A binder at this site on the FCP1 homology domain-containing protein from Bacillota has to deal with a surface of mixed chemistry. Tyrosine rings and aliphatic side chains, which favor burial, lie among polar and charged groups that need either water or a partner.

Target sequence: MHFYELMKKLTEDKKTIIYVDMDGVIASYDFGKPLDFKNKRPLTTNIKILSKLCNLKNVELHILSVCRFNNEVNEKNEWLNKYAPFFEKDKRTIIPKESYPHYSSKELKLNYLKSLKNDEQIIFIDDDNEVLRTVRNGLKDIILYQDSELID

Starting nanobody (VHH): QVQLQESGGGLVQPGGSLRLSCAASGRISSTNVKSWFRQAPGKEREFVAVASRGGSRTFYADSVQGRFTVSRDDAKNTVYLQMNSLKPEDTAVYYCAISLSSGPFGIIDYWGQGTQVTVSS

The predicted pose of the binder on its target:
Amino acid sequence: MHFYELMKKLTEDKKTIIYVDMDGVIASYDFGKPLDFKNKRPLTTNIKILSKLCNLKNVELHILSVCRFNNEVNEKNEWLNKYAPFFEKDKRTIIPKESYPHYSSKELKLNYLKSLKNDEQIIFIDDDNEVLRTVRNGLKDIILYQDSELID
Amino acid sequence: QVQLQESGGGLVQPGGSLRLSCAASGRISSTNVKSWFRQAPGKEREFVAVASRGGSRTFYADSVQGRFTVSRDDAKNTVYLQMNSLKPEDTAVYYCAISLSSGPFGIIDYWGQGTQVTVSS
């Protein structure tokens, strides 16, 4: 079943918020040495698939991403304006680690998702198996997908 | 420009309670995210609690869950931290913080000056 059709089925009767990571899901991942984010290549196939979800009446698309420094928040927002503007500005959560120094990226993502006291269905898409494992272990009712599941 | 002033800190015995207040001056909207952080001597500043827009969503660090309650009074531009069952490990300078972003855990745009909480027998 294509990912779009799966999302259409899962959301036809449930208000759903879909949180999408940036690095490795919609922007290229660079092992060991991150590039200046404004120069990261868009993963155009994944972006195209995600953009179709905007057509689903019960779906709200959000970004959930972590960066190191406060100034990278603006860089990620400008990148989204250029390559994935369907993620509306007030639906972008980009967490700068320098404001939360005791937490790893996976902990920040888990803590954000735990803060959503949901009467809504929550879906989270990430490329990092350790993030997905951390979220699965910390939250029972969240639906998780790896980025590889976007492509049929 | 927003200025933040914490109050209500002090010395308290283990098991005791304190209520911290953070008064904000300047323009603050109910859409701002309000949070509390703390810093113990020799340690990095750590997250304690957050009250999202209108106070409808709250989140607490595991170390304070069930003992601390964050609340806000947007009409008075004030955020509160009720601290119960205090432990020596809660000894720290407590900071009020405001984010202009739409959700919790965004950039902290304004920091308070801090108020000392000391828990000892």

All structures and binding changes here were computed, not measured, and reflect how a predictive model judged each variant's interface. Residues are numbered sequentially along each chain, without an antibody numbering scheme.

In the starting model, binder CDR3 residues Pro104 to Ile107 met a patch that included target Pro96, Tyr100 and Tyr112. Binder Arg57 and Phe59, in CDR2, lay against the target stretch from Asn111 to Leu116, while the framework covered the target loop from Tyr100 to Tyr103. This design was the initial running best, and each mutant was built on and compared with the running best of the moment. All substitutions were in the binder.

Gly106Val, in CDR3, was predicted to bind more weakly. The glycine had made a backbone hydrogen bond to target Tyr100, and with valine the model could not place the binder confidently. A branched side chain may have crowded that close approach.

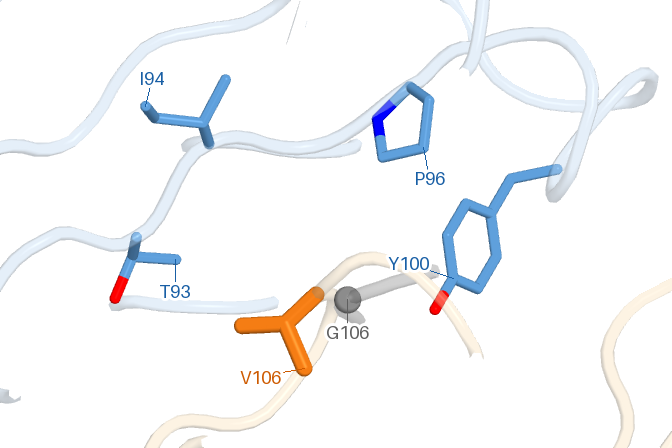
Gly106Val near target Thr93, Pro96 and Tyr100, with the old side chain in gray, the new one in orange and target residues in blue. Dashes in these pictures mark polar contacts in a single prediction; a bond that most other predictions lack is treated as absent in the text.

Gly103Lys, also in CDR3, was predicted to bind much more tightly and became the running best. Glycine had made no consistent contact, whereas lysine hydrogen-bonded to the backbone of target Asp90 and lay against target Thr93. Its long chain probably supplied both a packing surface and the reach to bring an amine to a backbone carbonyl. Elsewhere, binder Ile108 gained contact with target Tyr100, and binder Arg57 left target Leu116.

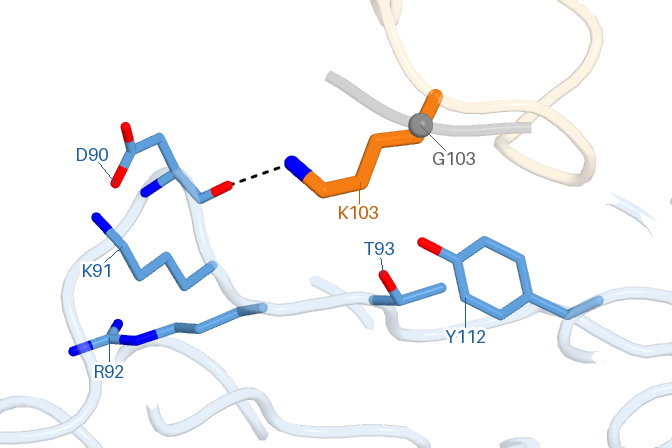
Gly103Lys with target Asp90, Lys91, Arg92, Thr93 and Tyr112.

Phe59Val, in CDR2, came out behind in the prediction. The ring had spanned target Asn111, Lys114 and Ser115, but valine reached only Ser115. A new backbone hydrogen bond between binder Phe47 and target Tyr103 apparently could not make up for the lost coverage.

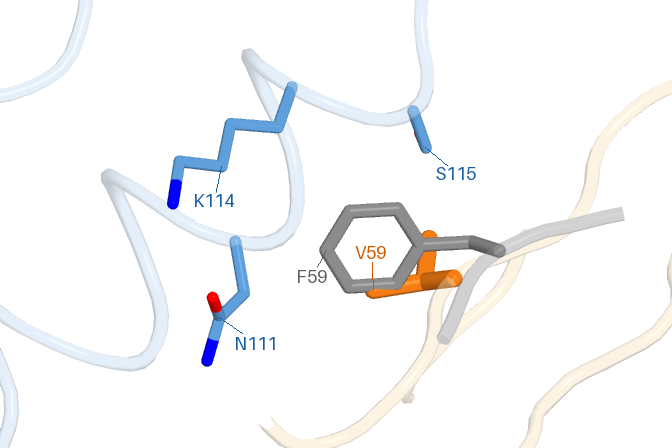
Phe59Val beside target Asn111, Lys114 and Ser115.

Gly106Ile/Ile108Leu was predicted to destabilize the complex greatly. No reliable binding mode remained, where Gly106 had bonded to target Tyr100 and Ile108 had touched the same tyrosine and made a backbone hydrogen bond to target Ser99. Crowding at binder position 106 would fit the valine result, though the leucine may have contributed.

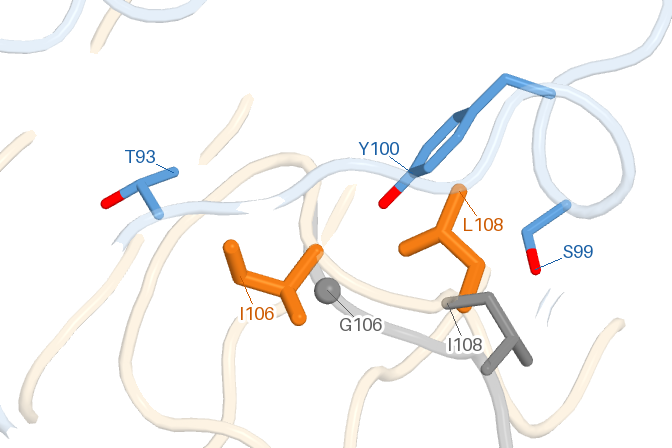
Gly106Ile/Ile108Leu near target Thr93, Ser99 and Tyr100.

Phe59Tyr/Lys103Arg/Ile108Val was predicted to bind far worse, and its placement was uncertain. Each substitution was conservative, adding a hydroxyl, exchanging an amine for a guanidinium or removing a carbon. Together, however, they altered the residues meeting target Asn111, Asp90 and Tyr100, respectively, and their effects could not be separated.

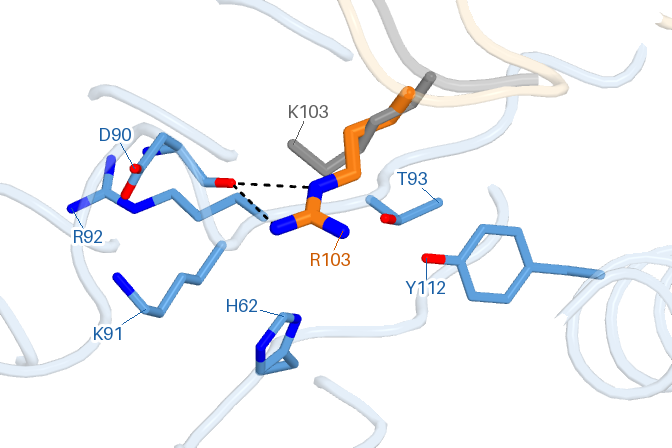
Lys103Arg among target His62, Asp90, Lys91, Arg92, Thr93 and Tyr112.

Lys103Ala was predicted to be strongly deleterious, leaving no dependable model of the complex. A methyl group could not reproduce the lysine's hydrogen bond to target Asp90 and offered little surface to target Thr93. Alanine and the original glycine both fell well short of lysine, suggesting that reach and a hydrogen-bond donor mattered here.

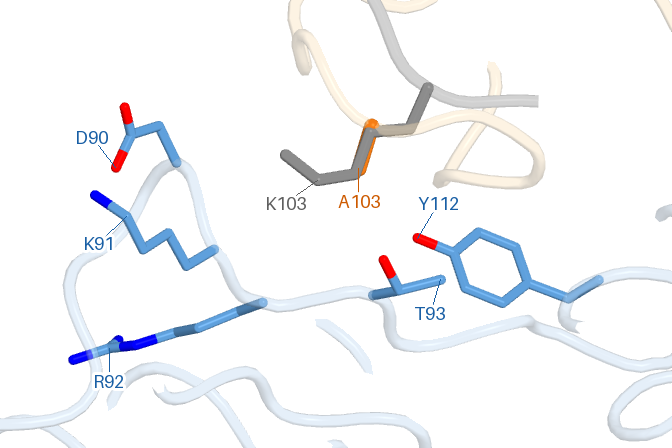
Lys103Ala with target Asp90, Lys91, Arg92, Thr93 and Tyr112.

Gly106Ser was predicted to be neutral and was not carried forward. Serine kept the backbone hydrogen bond to target Tyr100 and added no other contact. The position therefore seemed to accept a small, unbranched side chain, which made bulk a likelier explanation for the valine result than a strict need for glycine.

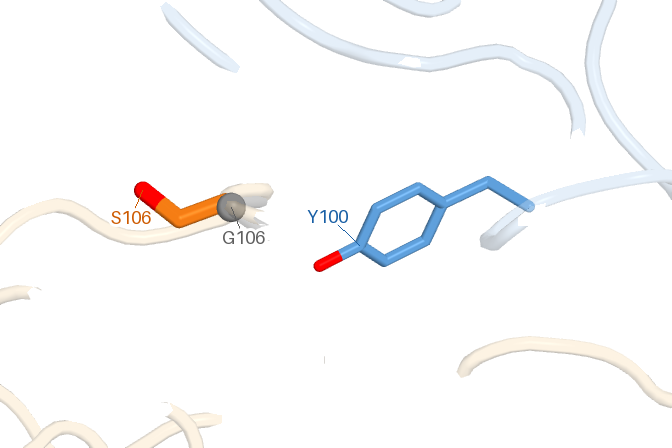
Gly106Ser next to target Tyr100.

Phe59Leu/Gly106Thr came out far behind in the prediction, with no well-defined interface. It removed the ring lying over target Asn111, Lys114 and Ser115 and put a branched residue beside target Tyr100. Threonine is shaped much like valine, so crowding was plausible, but either substitution could have been responsible.

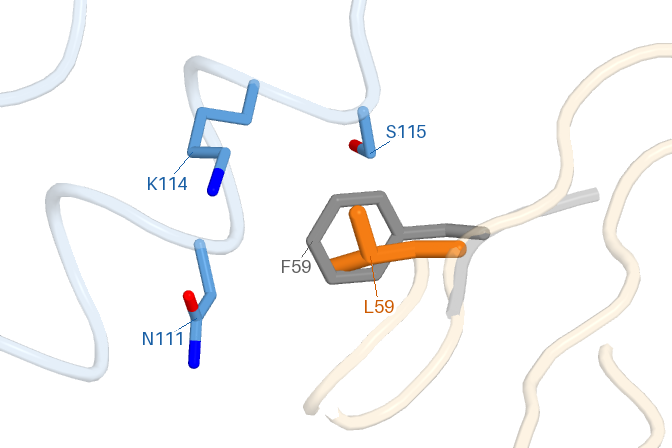
Phe59Leu beside target Asn111, Lys114 and Ser115.

Pro104Gly/Ile107Tyr/Ile108Val was predicted to bind much more weakly, and the model did not settle on an orientation. Pro104 had rested on target Tyr112, Ile107 on target Asn70, Val73 and Pro96, and Ile108 on target Tyr100. Glycine may have loosened CDR3, tyrosine may have been too large, and valine may have reduced packing, but this mutant isolated none of them.

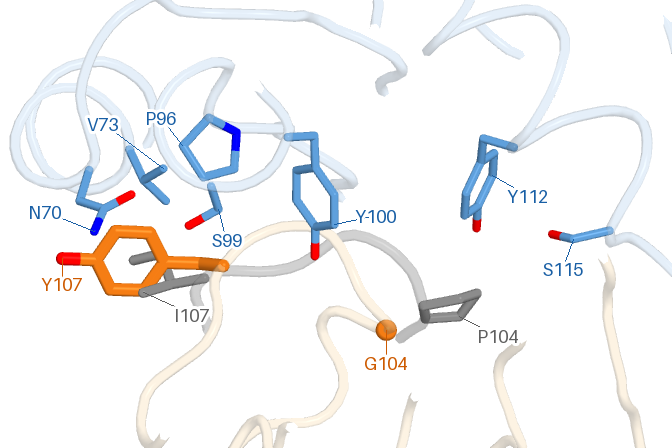
Ile107Tyr and Pro104Gly laid onto the earlier design's pose, near target Asn70, Val73, Pro96 and Tyr112.

Phe59Trp/Ile107Trp was predicted to destabilize the complex severely. The packing around target Asn111 and Pro96 gave way to an uncertain arrangement. An indole offers more hydrophobic surface only if there is room for it, and at least one of these positions may have lacked that room.

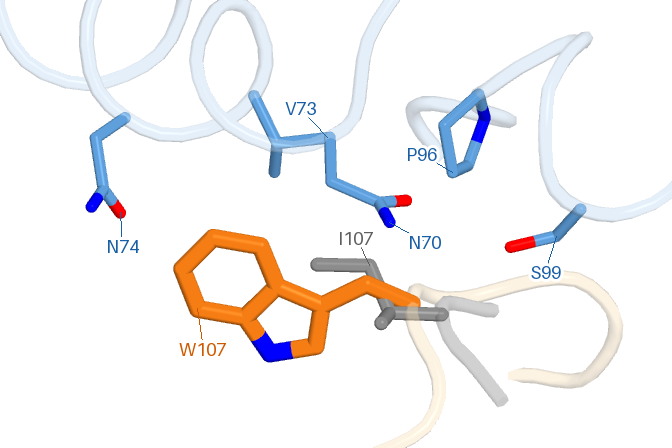
Ile107Trp with target Asn70, Val73, Asn74, Pro96 and Ser99.

Phe59Met was predicted to bind far worse. Methionine kept contact with target Asn111 but lost target Lys114 and Ser115. Like valine, it covered only part of the patch, suggesting that a flat, rigid ring suited this helical surface better than an aliphatic chain. The contacts did not explain why methionine cost more than valine.

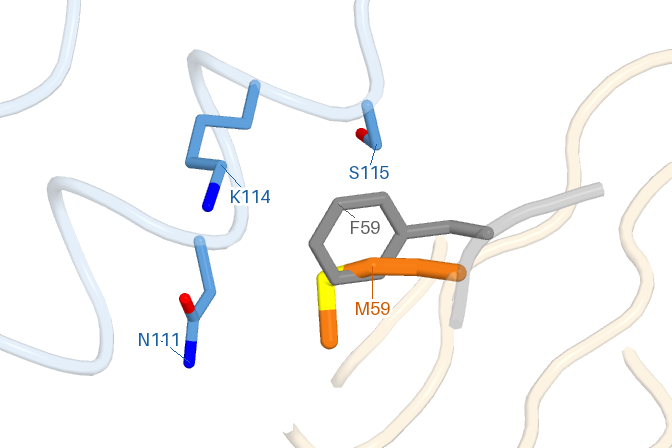
Phe59Met beside target Asn111, Lys114 and Ser115.

Phe59Asp/Pro104Phe/Phe105Ile was predicted to be highly deleterious and yielded no trustworthy complex. Phe105 had nestled among target Ile95, Tyr100, Asn111 and Tyr112, with a backbone hydrogen bond to Tyr100. Its ring, the neighboring proline and the CDR2 ring were all replaced at once, so the loss could not be assigned. Any attraction between the aspartate and target Lys114 was apparently insufficient.

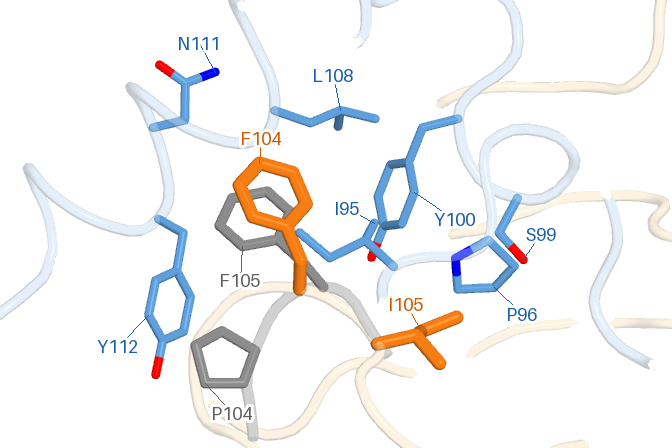
Phe105Ile and Pro104Phe near target Ile95, Tyr100, Leu108, Asn111 and Tyr112.

Arg57Asp/Ile107Val was predicted to bind better, and both substitutions passed into the running best. Arg57 had lain against target Lys117, bringing two positive charges together, whereas aspartate only grazed that lysine. Valine kept contact with target Asn70 and Pro96 but lost Val73. Relief of charge repulsion was a plausible explanation, although neither substitution was tested alone.

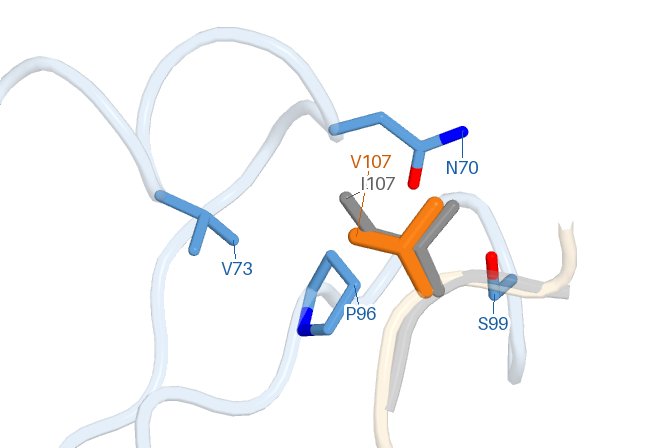
Ile107Val with target Asn70, Val73, Pro96 and Ser99.

Phe105Gln/Val107Ile was predicted to bind much more weakly, with no convincing placement on the target. Isoleucine had already been accommodated against target Pro96 in earlier designs, so suspicion fell mainly on the glutamine. A polar amide would be a poor replacement for a ring packed among target Ile95, Tyr100 and Tyr112.

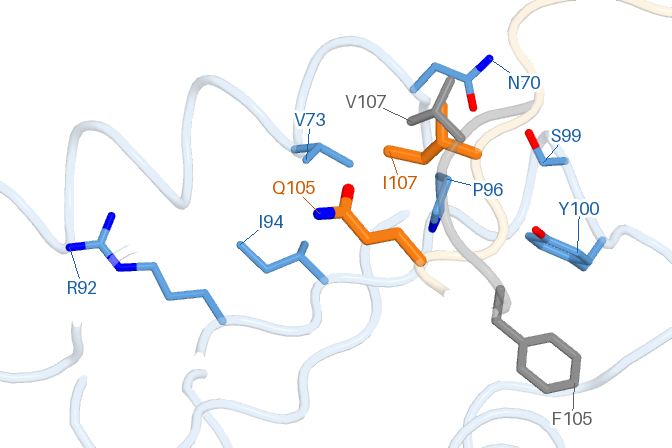
Phe105Gln/Val107Ile laid onto the earlier design's pose, near target Asn70, Val73, Pro96 and Tyr100.

Phe105Gly was predicted to destabilize the complex sharply, and again the binder's position was unresolved. This substitution isolated the residue, removing the side chain that had contacted target Ile95, Tyr100, Asn111 and Tyr112. The ring probably anchored CDR3, though the added flexibility of glycine may also have hurt.

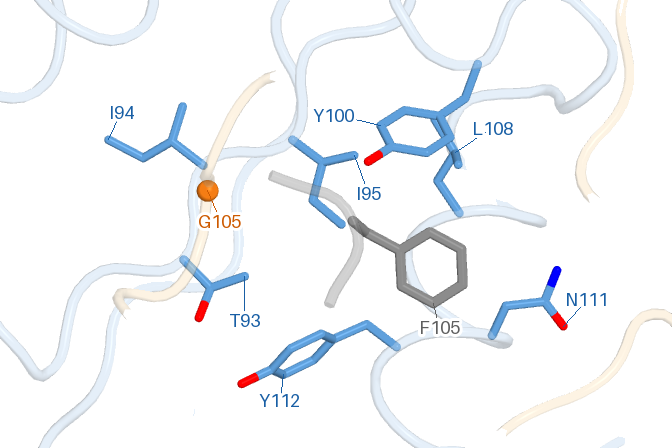
Phe105Gly laid onto the earlier design's pose, among target Ile95, Tyr100, Leu108, Asn111 and Tyr112.

Val33Thr/Ser52Thr/Gly54Ser came out ahead in the prediction and became the running best. Position 33 in CDR1 and positions 52 and 54 in CDR2 made no lasting contact with the target before or after, so the contacts did not explain the gain. An indirect effect on loop shape was possible, but no single substitution could be credited.

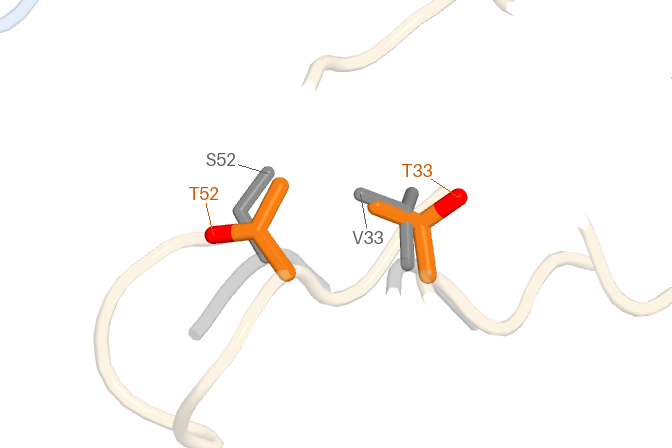
Val33Thr and Ser52Thr, with no target residue close enough to be drawn.

Phe59Asn/Gly106Met/Ile108Phe was predicted to bind far worse and gave no secure binding mode. It replaced the ring over target Asn111, Lys114 and Ser115 with a small amide, and enlarged two residues that had met target Ser99 and Tyr100. Lost packing and crowding both fit earlier results, but their shares were unknown.

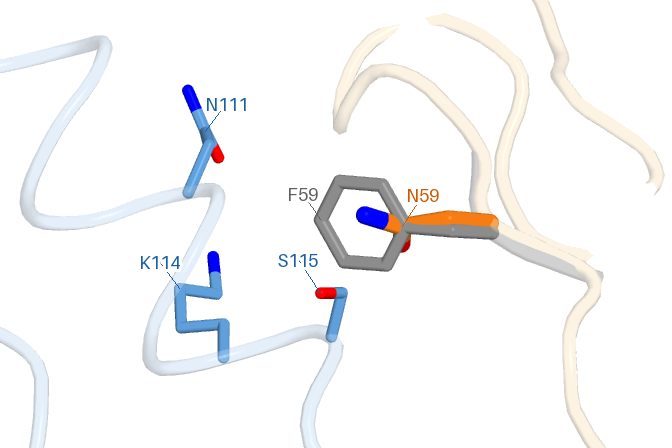
Phe59Asn laid onto the earlier design's pose, beside target Asn111, Lys114 and Ser115.

The best design overall carried Val33Thr/Ser52Thr/Gly54Ser/Arg57Asp/Gly103Lys/Ile107Val and was predicted to bind much more tightly than the starting nanobody.

Final sequence: QVQLQESGGGLVQPGGSLRLSCAASGRISSTNTKSWFRQAPGKEREFVAVATRSGSDTFYADSVQGRFTVSRDDAKNTVYLQMNSLKPEDTAVYYCAISLSSKPFGVIDYWGQGTQVTVSS

Its interface was modelled with confidence. Binder Lys103 retained its hydrogen bond to target Asp90, and binder Val107 touched target Val73 as well as Asn70 and Pro96. Binder Asp62 formed a salt bridge with target Lys114, and binder Thr58 made a backbone hydrogen bond to target Lys117.

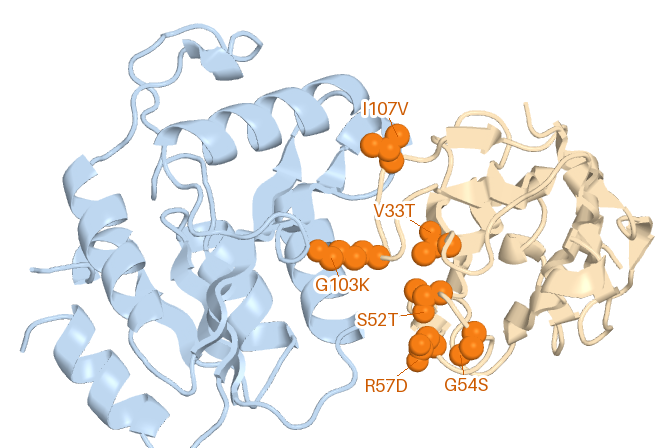
The whole final complex, with the target in pale blue, the binder in pale orange and the side chains that differ from the start as orange spheres.

For this target, the predictions favored three binder side chains most clearly: phenylalanine at 105 among target Ile95, Tyr100, Asn111 and Tyr112; phenylalanine at 59 across target Asn111, Lys114 and Ser115; and lysine at 103 reaching the target Asp90 backbone. They also favored glycine or serine at binder position 106, preserving the backbone hydrogen bond to target Tyr100. With less direct evidence, they supported binder Pro104, valine or isoleucine at 107, Ile108, and aspartate over arginine at 57 near target Lys117. The framework contacts of binder Phe37, Glu44, Glu46 and Phe47 with the target loop from Tyr100 to Tyr103 persisted but were never varied. The predictions argued against removing the ring at 105, aliphatic replacements at 59, very short side chains at 103 and branching at 106. Large aromatics at 107 appeared only in unfavorable combinations and remained suspect.